Designing a nanobody against a bacterial DUF1476 domain-containing protein

The target is a bacterial DUF1476 domain-containing protein: MSLDEFREREKAFEAKYLHDEELVFKIKIKQNRLFAAWAADLLGYKHKKAEDYINKIILIDLQQNKGETVLQTIILHLKEAKVQISEHRIHKEFERFYDLAHKAIMEKEEV

The starting nanobody, numbered sequentially rather than by an antibody scheme, is: EVQLVESGGGTVQPGGSLRLSCEVSGTFFRILFVGWDRQAPGKQRELVATIIGRTYILYADSVKGRFAISRDKDKNTVYLEMNNLKPEDTAVYYCDVLSFNIVEIKLRRSWGQGTQVTVSS

The predicted pose of the binder on its target:
């Protein structure tokens, strides 16, 4: 292995590691935005009220108060509003939004 | 490790203004978000303003329209312009940063030492 080949492998390894945790953060934010938008629709929020709801959810996520997660918060909001949806279905939607967010973020990083 | 130095706190009358600054320094890091938390005595710490990435700005409802967060990209300095201050804004304000250390390949959340803001007549 030449010095140039060795340096390129080290640079590629560092670039991969550099992106993994950054991408996890970006994916989490995107997932939570998509999930909050889905919940806002079920709550009947439109336009500015929907955007305000999404933004509040993201702010909660960043505060990282003890015991409070976006998933638990949205489950509570849907139950308090008497939305006809099971907790199992809410969890499945949260997982689906992870997959969508992952795909979306990875496609943007490719551009 | 990044280091955070807040400044600009003080005592003002209701309706007054203050500008907080946070200088973010260190090597081998990249900032993922910056923000300002506050904590009044006996209350939970509250994130009141944040910039996520470059352009996604959020405010707590209690300060929306009165506070403005900004960032000087050349100096890695974060500002909080606080206008129309109210007694309930009295708190210690902390710079709040999520950074990525490119040597450790690790996310780290850091808070400054805090700067006191007191709003009293």
């Amino acid at each position: 292995m030449s010095l140039d080949e060795f340096r390129e492998r080290e640079k590629a390894f560092e670039a991969k590691y550099l992106h993994d945790e950054e991408l996890v953060f970006k994916i989490k934010i995107k997932q939570n935005r998509l999930f909050a938008a889905w919940a806002a629709d079920l709550l009947g929020y439109k336009h500015k009220k929907a955007e305000d709801y999404i933004n509040k959810i993201i702010l909660i996520d960043l505060q990282q108060n003890k015991g409070e997660t976006v998933l638990q918060t949205i489950i509570l909001h849907l139950k308090e509003a008497k939305v006809q949806i099971s907790e199992h279905r809410i969890h499945k939607e949260f997982e689906r939004f992870y997959d969508l967010a992952h795909k979306a973020i990875m496609e943007k990083e490719e551009v | 490790e990044v280091q955070l130095v807040e400044s600009g706190g003080g005592t003002v009358q209701p309706g007054g203004s203050l500008r907080l600054s946070c200088e973010v320094s260190g090597t081998f890091f990249r900032i993922l978000f910056v923000g300002w938390d506050r904590q009044a005595p006996g209350k939970q710490r509250e994130l009141v303003a944040t910039i996520i990435g470059r352009t996604y700005i959020l405010y707590a409802d209690s300060v929306k329209g009165r506070f403005a967060i900004s960032r000087d990209k050349d100096k890695n300095t974060v500002y909080l312009e606080m206008n129309n201050l109210k007694p309930e804004d009295t708190a210690v304000y902390y710079c709040d940063v999520l950074s990525f250390n490119i040597v450790e390949i690790k996310l780290r959340r850091s808070w400054g030492q805090g700067t006191q803001v007191t709003v009293s007549s």

All the structures and binding effects described here come from computer prediction, not laboratory measurement.

Do the binder substitutions T50E, I102T and I105L together improve or worsen binding? They are predicted to worsen it. In the starting binder, CDR3 residues I102 and I105 rest against target L18 and Y17, while T50 in CDR2 grazes target L59 and L62. A charge beside those leucines may be costly, but the variant has no reliable modelled placement to confirm that.

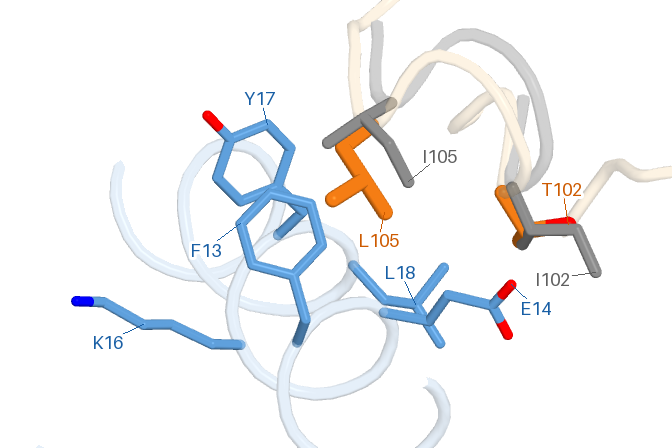
I105L and I102T are overlaid on the earlier design's pose near target Y17 and L18, with old side chains gray, new ones orange and target residues blue. Each close-up shows one of several predicted models, with close polar atoms joined by dashes; only those that persist from model to model count as bonds in the text.

Do Y59F, I105V and K106S improve the fit at the interface? No, predicted binding worsens. The substitutions shorten the side chain resting on target Y17, remove a positive charge near target E21 and take a hydroxyl from a ring that skims target L59. This complex is also too uncertain to reveal a cause, and the starting design remains the running best.

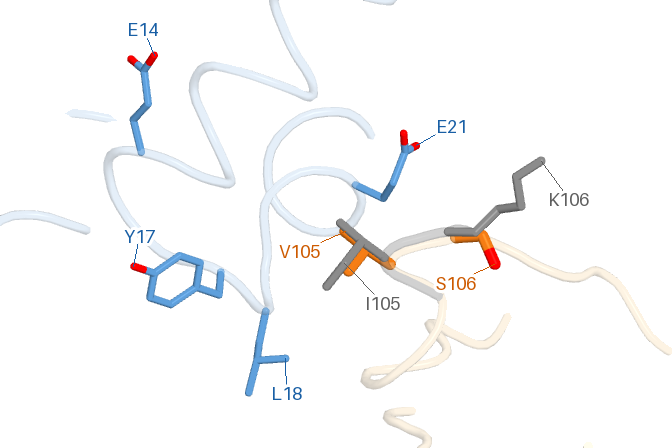
I105V and K106S are shown with target Y17, L18 and E21.

Do Y56W, I105R and K106R reduce the binder's affinity? No, they raise predicted affinity greatly, and this variant becomes the running best. In CDR2, Y56 hydrogen-bonds to target R33 and N55 and leans on R33. Tryptophan gives up those bonds and spreads its larger ring across target I29, R33 and I58.

In CDR3, R105 trades packing against target Y17 for a salt bridge with D20. R106 lies against target E21 and forms a salt bridge where lysine hardly reaches. Binder I52 loses contact with target F25. Broader nonpolar packing and better charge pairing could both contribute, but their shares cannot be separated.

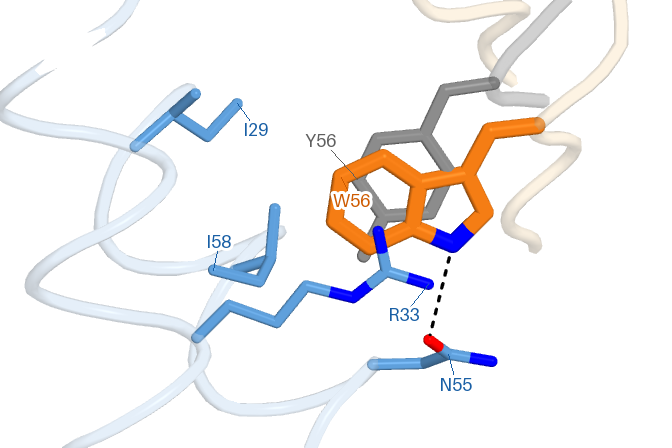
Y56W is shown with target I29, R33, N55 and I58.

Imagine a binder that differs from the running best only by T50Y. How would its affinity compare? It is predicted to be higher, so Y50 is carried forward. Threonine only brushes target L59 and L62, whereas tyrosine settles against L62, probably covering that nonpolar side chain better. Binder W56 also gains contact with target V111, although binder L47 loses a backbone hydrogen bond with target Q63 and binder R106 stops packing against E21.

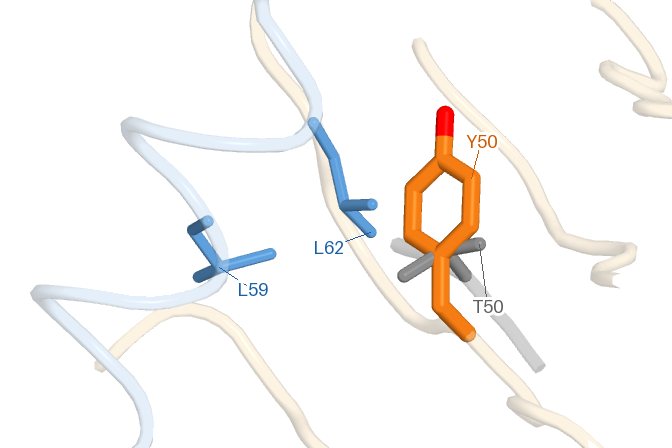
T50Y is shown beside target L59 and L62.

Does R109L help or hurt binding? It hurts in the prediction. This CDR3 arginine donates a hydrogen bond to the backbone of target L62. Leucine's side chain cannot do that and finds no lasting contact of its own, which probably explains the loss.

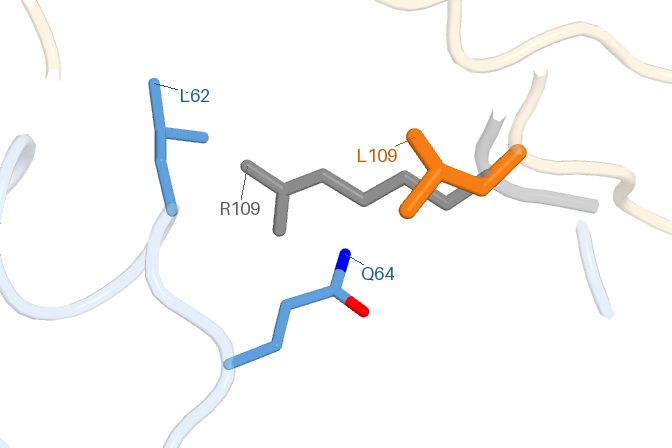
R109L is shown with target L62 and Q64.

Do I52T, Y59L and R105D make the surfaces more complementary? No, predicted binding is far worse. In the running best, I52 presses against target L62, Y59 skims target L59, and R105 now only grazes target D20 and E21. A polar group beside leucine and an acid beside acids are both plausible liabilities, but the variant cannot be placed on the target with confidence.

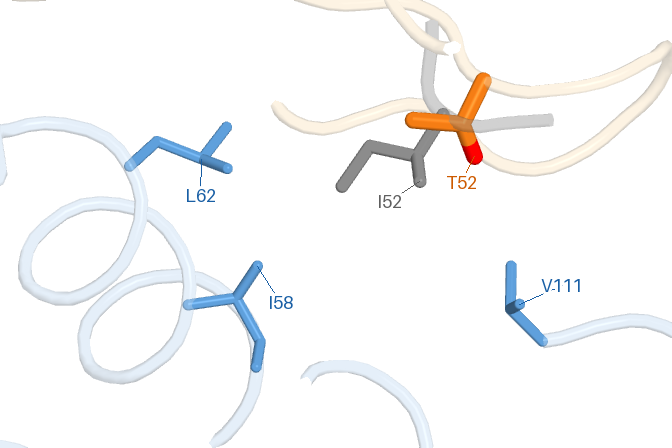
I52T is overlaid on the earlier design's pose near target I58, L62 and V111.

Does W56R reduce affinity? Yes, predicted affinity falls sharply. The tryptophan's contacts with target I29, I58 and V111 disappear, and the new arginine lies against target R33, bringing positive charges together. Lost packing and repulsion probably both count, and since this substitution comes alone, the damage can be traced to binder position 56.

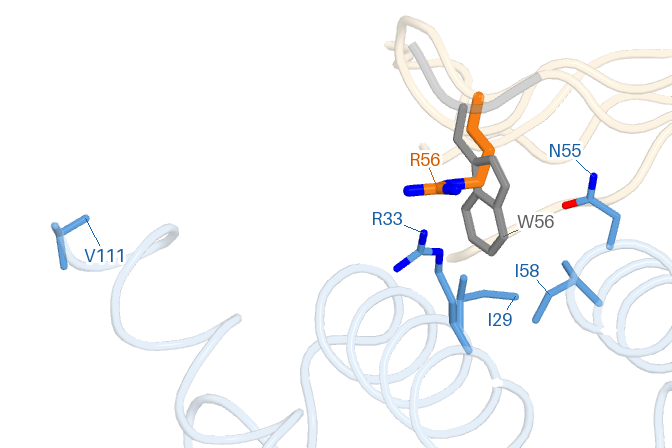
W56R is shown with target I29, R33, I58 and V111.

Suppose the only change is F100Q. How would affinity compare? It is expected to be lower than that of the running best. Both side chains rest against target E22 from CDR3, so the contacts do not explain the difference. The broad, rigid ring may simply offer a better packing surface than a flexible amide.

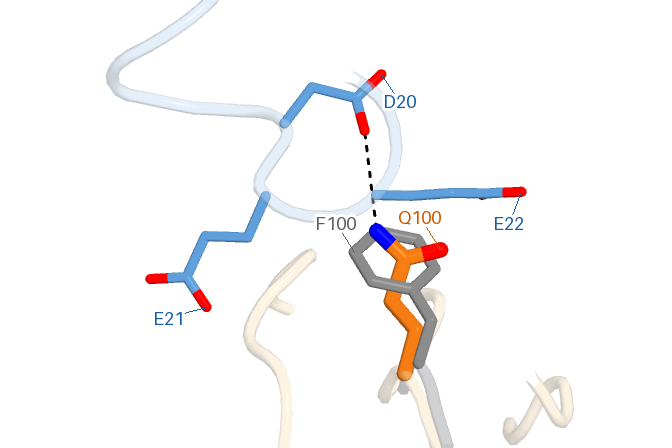
F100Q is shown near target D20, E21 and E22.

Do F28G and L58V improve or worsen binding? They improve it in the prediction, and both join the running best. Position 28 in CDR1 has no persistent target contact before or after. In CDR2, V58 keeps leucine's contacts with target N55 and L59 but loses I58. The gain is not evident from these contacts. A more compact side chain or a freer CDR1 backbone might help, but neither substitution is tested alone.

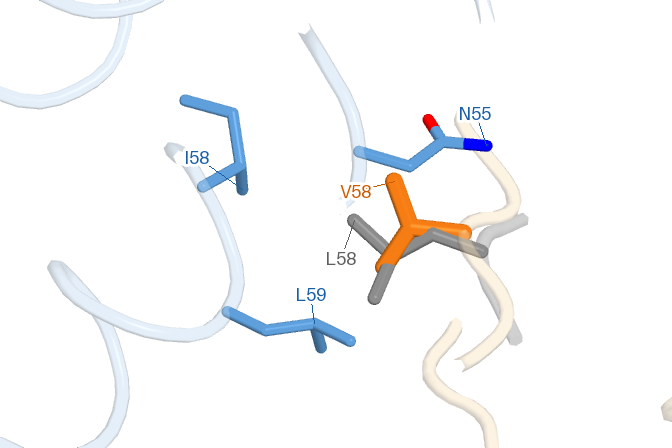
L58V is shown with target N55, I58 and L59.

Do Y59K, L98W and R105G improve the fit? No, modelled binding becomes much worse. K59 and G105 stay at the margins of the interface, and W98 in CDR3 sits on target F25 as leucine does. Binder L107 also reaches F25, but binder Y50 and I52 both lose their packing against target L62. The bulky tryptophan may push CDR2 out of position, though the other substitutions could contribute.

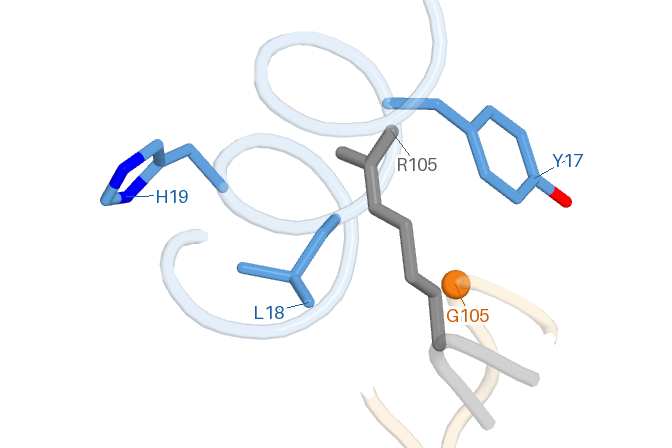
R105G is shown with target Y17, L18 and H19.

Does L107I lower affinity? No, predicted affinity stays about the same, and the running best keeps L107. Either residue lies against target E21 and makes a backbone hydrogen bond to it. That bond does not rely on side-chain branching, which may be why the swap is tolerated.

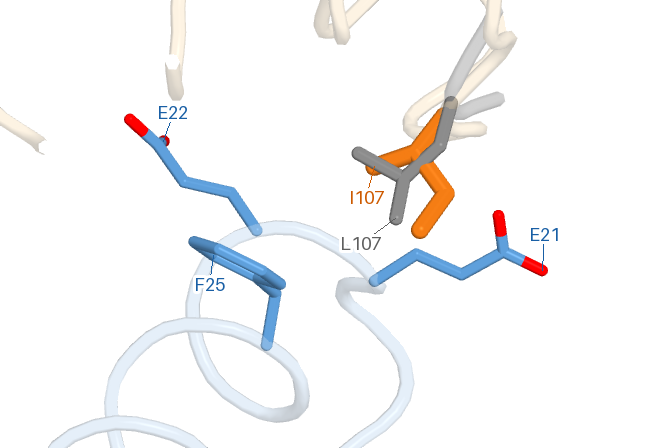
L107I is shown with target E21, E22 and F25.

Picture the running best with Y59W and L98M. How would its affinity compare? It is predicted to be roughly unchanged, and neither substitution is kept. Even tryptophan at binder position 59 only brushes target E51, N55 and L59. M98 leaves target F25 for Q64, while binder L107 picks up F25 and binder V58 reaches target I58. These shifts may offset one another.

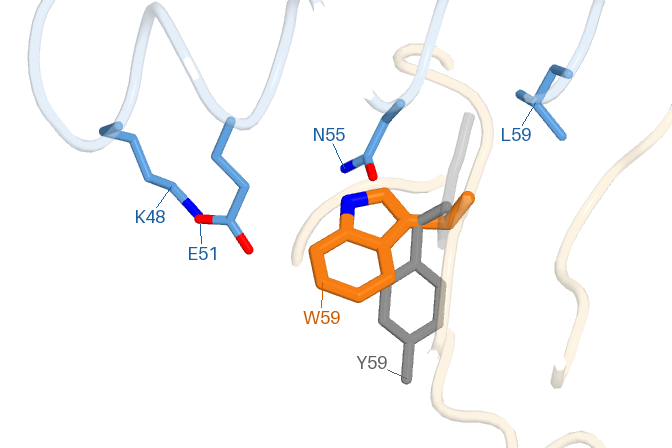
Y59W is shown with target E51, N55 and L59.

Do Y50I, I52V and V58Y strengthen or weaken binding? They are predicted to weaken it greatly. I50 contacts target L59 and L62, but the shorter V52 hardly reaches L62. Y58 hydrogen-bonds to target R33 and lies across N55, I58 and L59, while binder W56 loses its contact with I58. The new ring may crowd the tryptophan; whatever the cause, an added hydrogen bond does not rescue this combination.

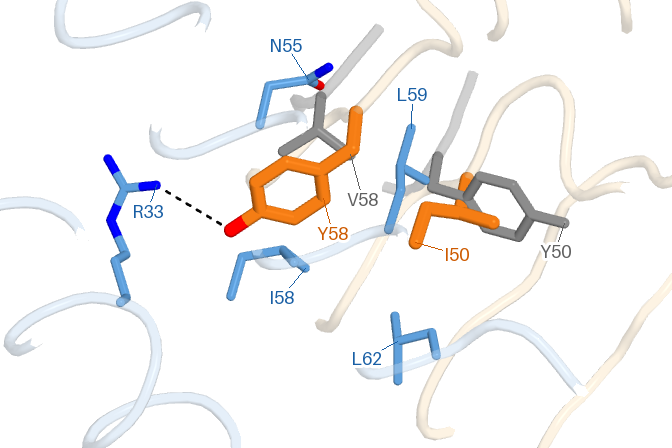
V58Y and Y50I are shown with target R33, N55, I58, L59 and L62.

Does R109T improve complementarity? No, computed binding worsens. The hydrogen bond to the backbone of target L62 disappears, and no stable contact replaces it. Threonine can donate a hydrogen bond, unlike the leucine tried earlier, so arginine's reach seems to matter as well as its polarity.

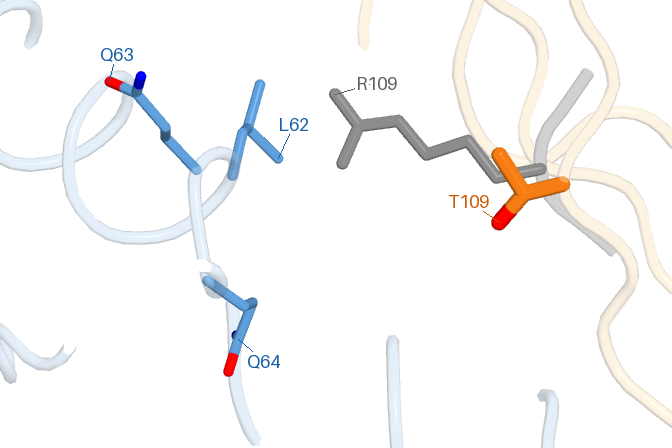
R109T is shown with target L62, Q63 and Q64.

Do L32F and R106K reduce affinity? Yes, according to the prediction. In CDR1, L32 touches target E22 and F25, whereas phenylalanine leaves E22 and contacts F25, K26, I29 and V111. K106 keeps the salt bridge with target E21 and packs against it, and binder W56 gains a hydrogen bond to target N55. These contacts offer no clear reason for the decline: touching more of the target need not mean fitting it better.

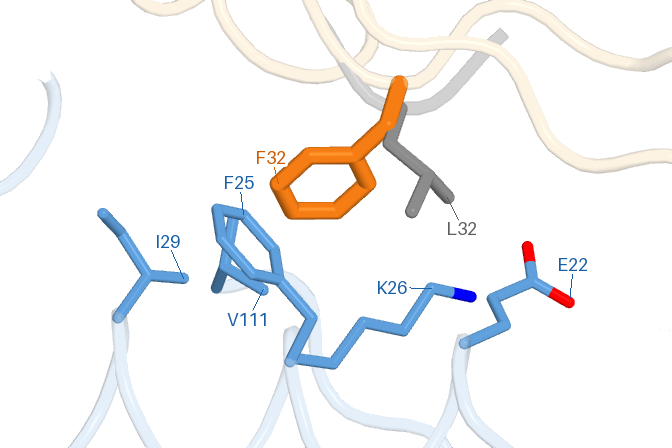
L32F is shown with target E22, F25, K26, I29 and V111.

Imagine changing only L98V and F100Y. Where would affinity stand? It is predicted to fall below that of the running best. The shorter V98 no longer reaches target F25, while Y100 stays against target E22 and adds a hydrogen bond to D20. Binder R105 draws closer to target D20 and E21, and binder L107 meets F25. The packing lost at position 98 may outweigh these gains, though the substitutions are not tested separately.

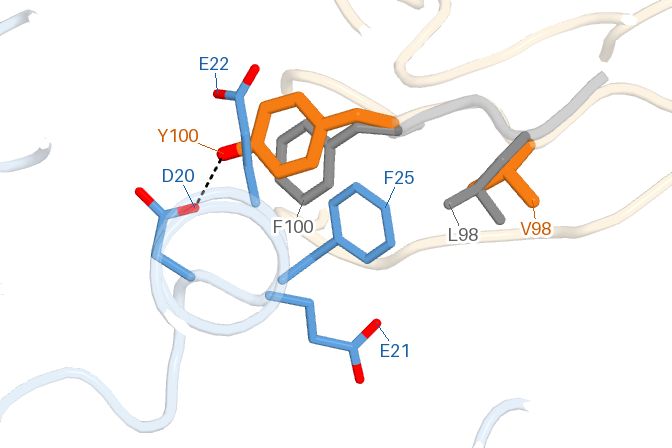
F100Y and L98V are shown with target D20, E22 and F25.

Do F100T and R109S improve or worsen binding? They worsen it in the prediction. T100 still touches target E22, but S109 loses arginine's hydrogen bond to the backbone of target L62. New contacts from binder R105 to target D20, E21 and E22 apparently do not compensate. The result agrees with the earlier single substitutions at both positions.

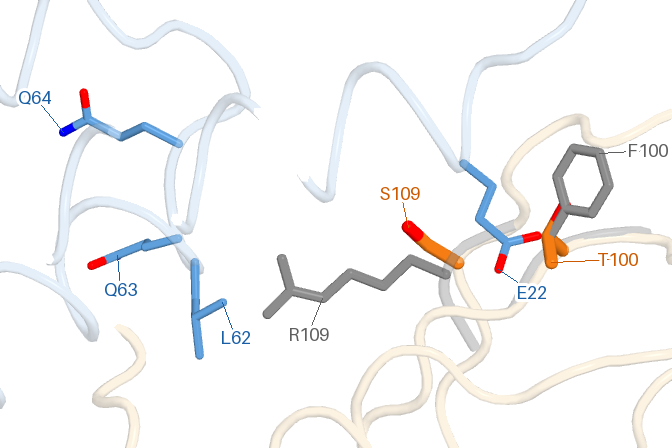
F100T and R109S are shown with target E22, L62, Q63 and Q64.

The best design overall carries F28G, T50Y, Y56W, L58V, I105R and K106R. Its interface is modelled with confidence, and it is predicted to bind far better than the starting nanobody. Its sequence is: EVQLVESGGGTVQPGGSLRLSCEVSGTGFRILFVGWDRQAPGKQRELVAYIIGRTWIVYADSVKGRFAISRDKDKNTVYLEMNNLKPEDTAVYYCDVLSFNIVERRLRRSWGQGTQVTVSS

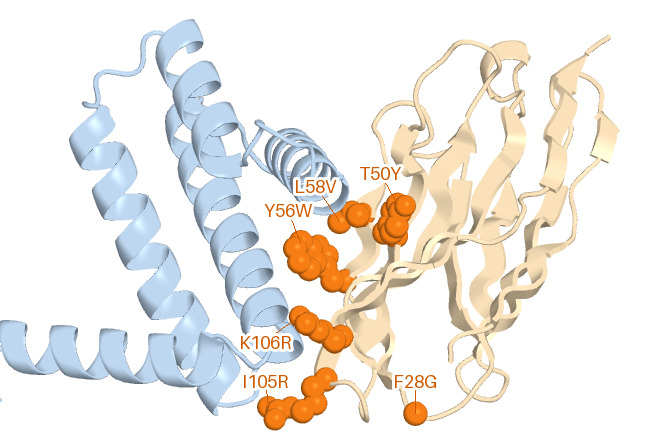
The whole final complex is shown with the target pale blue, the binder pale orange and the side chains that differ from the start as orange spheres.

So what does this target want from a binder? The predictions favor nonpolar side chains of the right size over its helices. Binder W56 covers target I29, R33 and I58 and reaches V111. Binder F33, L47, Y50 and I52 gather around target L62, while binder L32, F33 and L98 meet target F25. Single substitutions support tyrosine over threonine at binder position 50, tryptophan over arginine at 56 and phenylalanine over glutamine at 100. G28 and the compact V58 are favored as a pair.

Around that packing, the favored design sets positive charges against acids: binder R30, R54, K64 and R106 pair with target E22, E110, D52 and E21, respectively, though none is tested alone. The predictions also favor the long R109 for reaching the backbone of target L62, and accept leucine or isoleucine at binder position 107.

They disfavor a positive charge at binder position 56 beside target R33, shorter side chains at 109 and loss of the ring at 100. More tentatively, because the evidence comes from combined substitutions, they argue against shrinking binder I52, placing acids at 50 or 105, or making L98 much larger or smaller.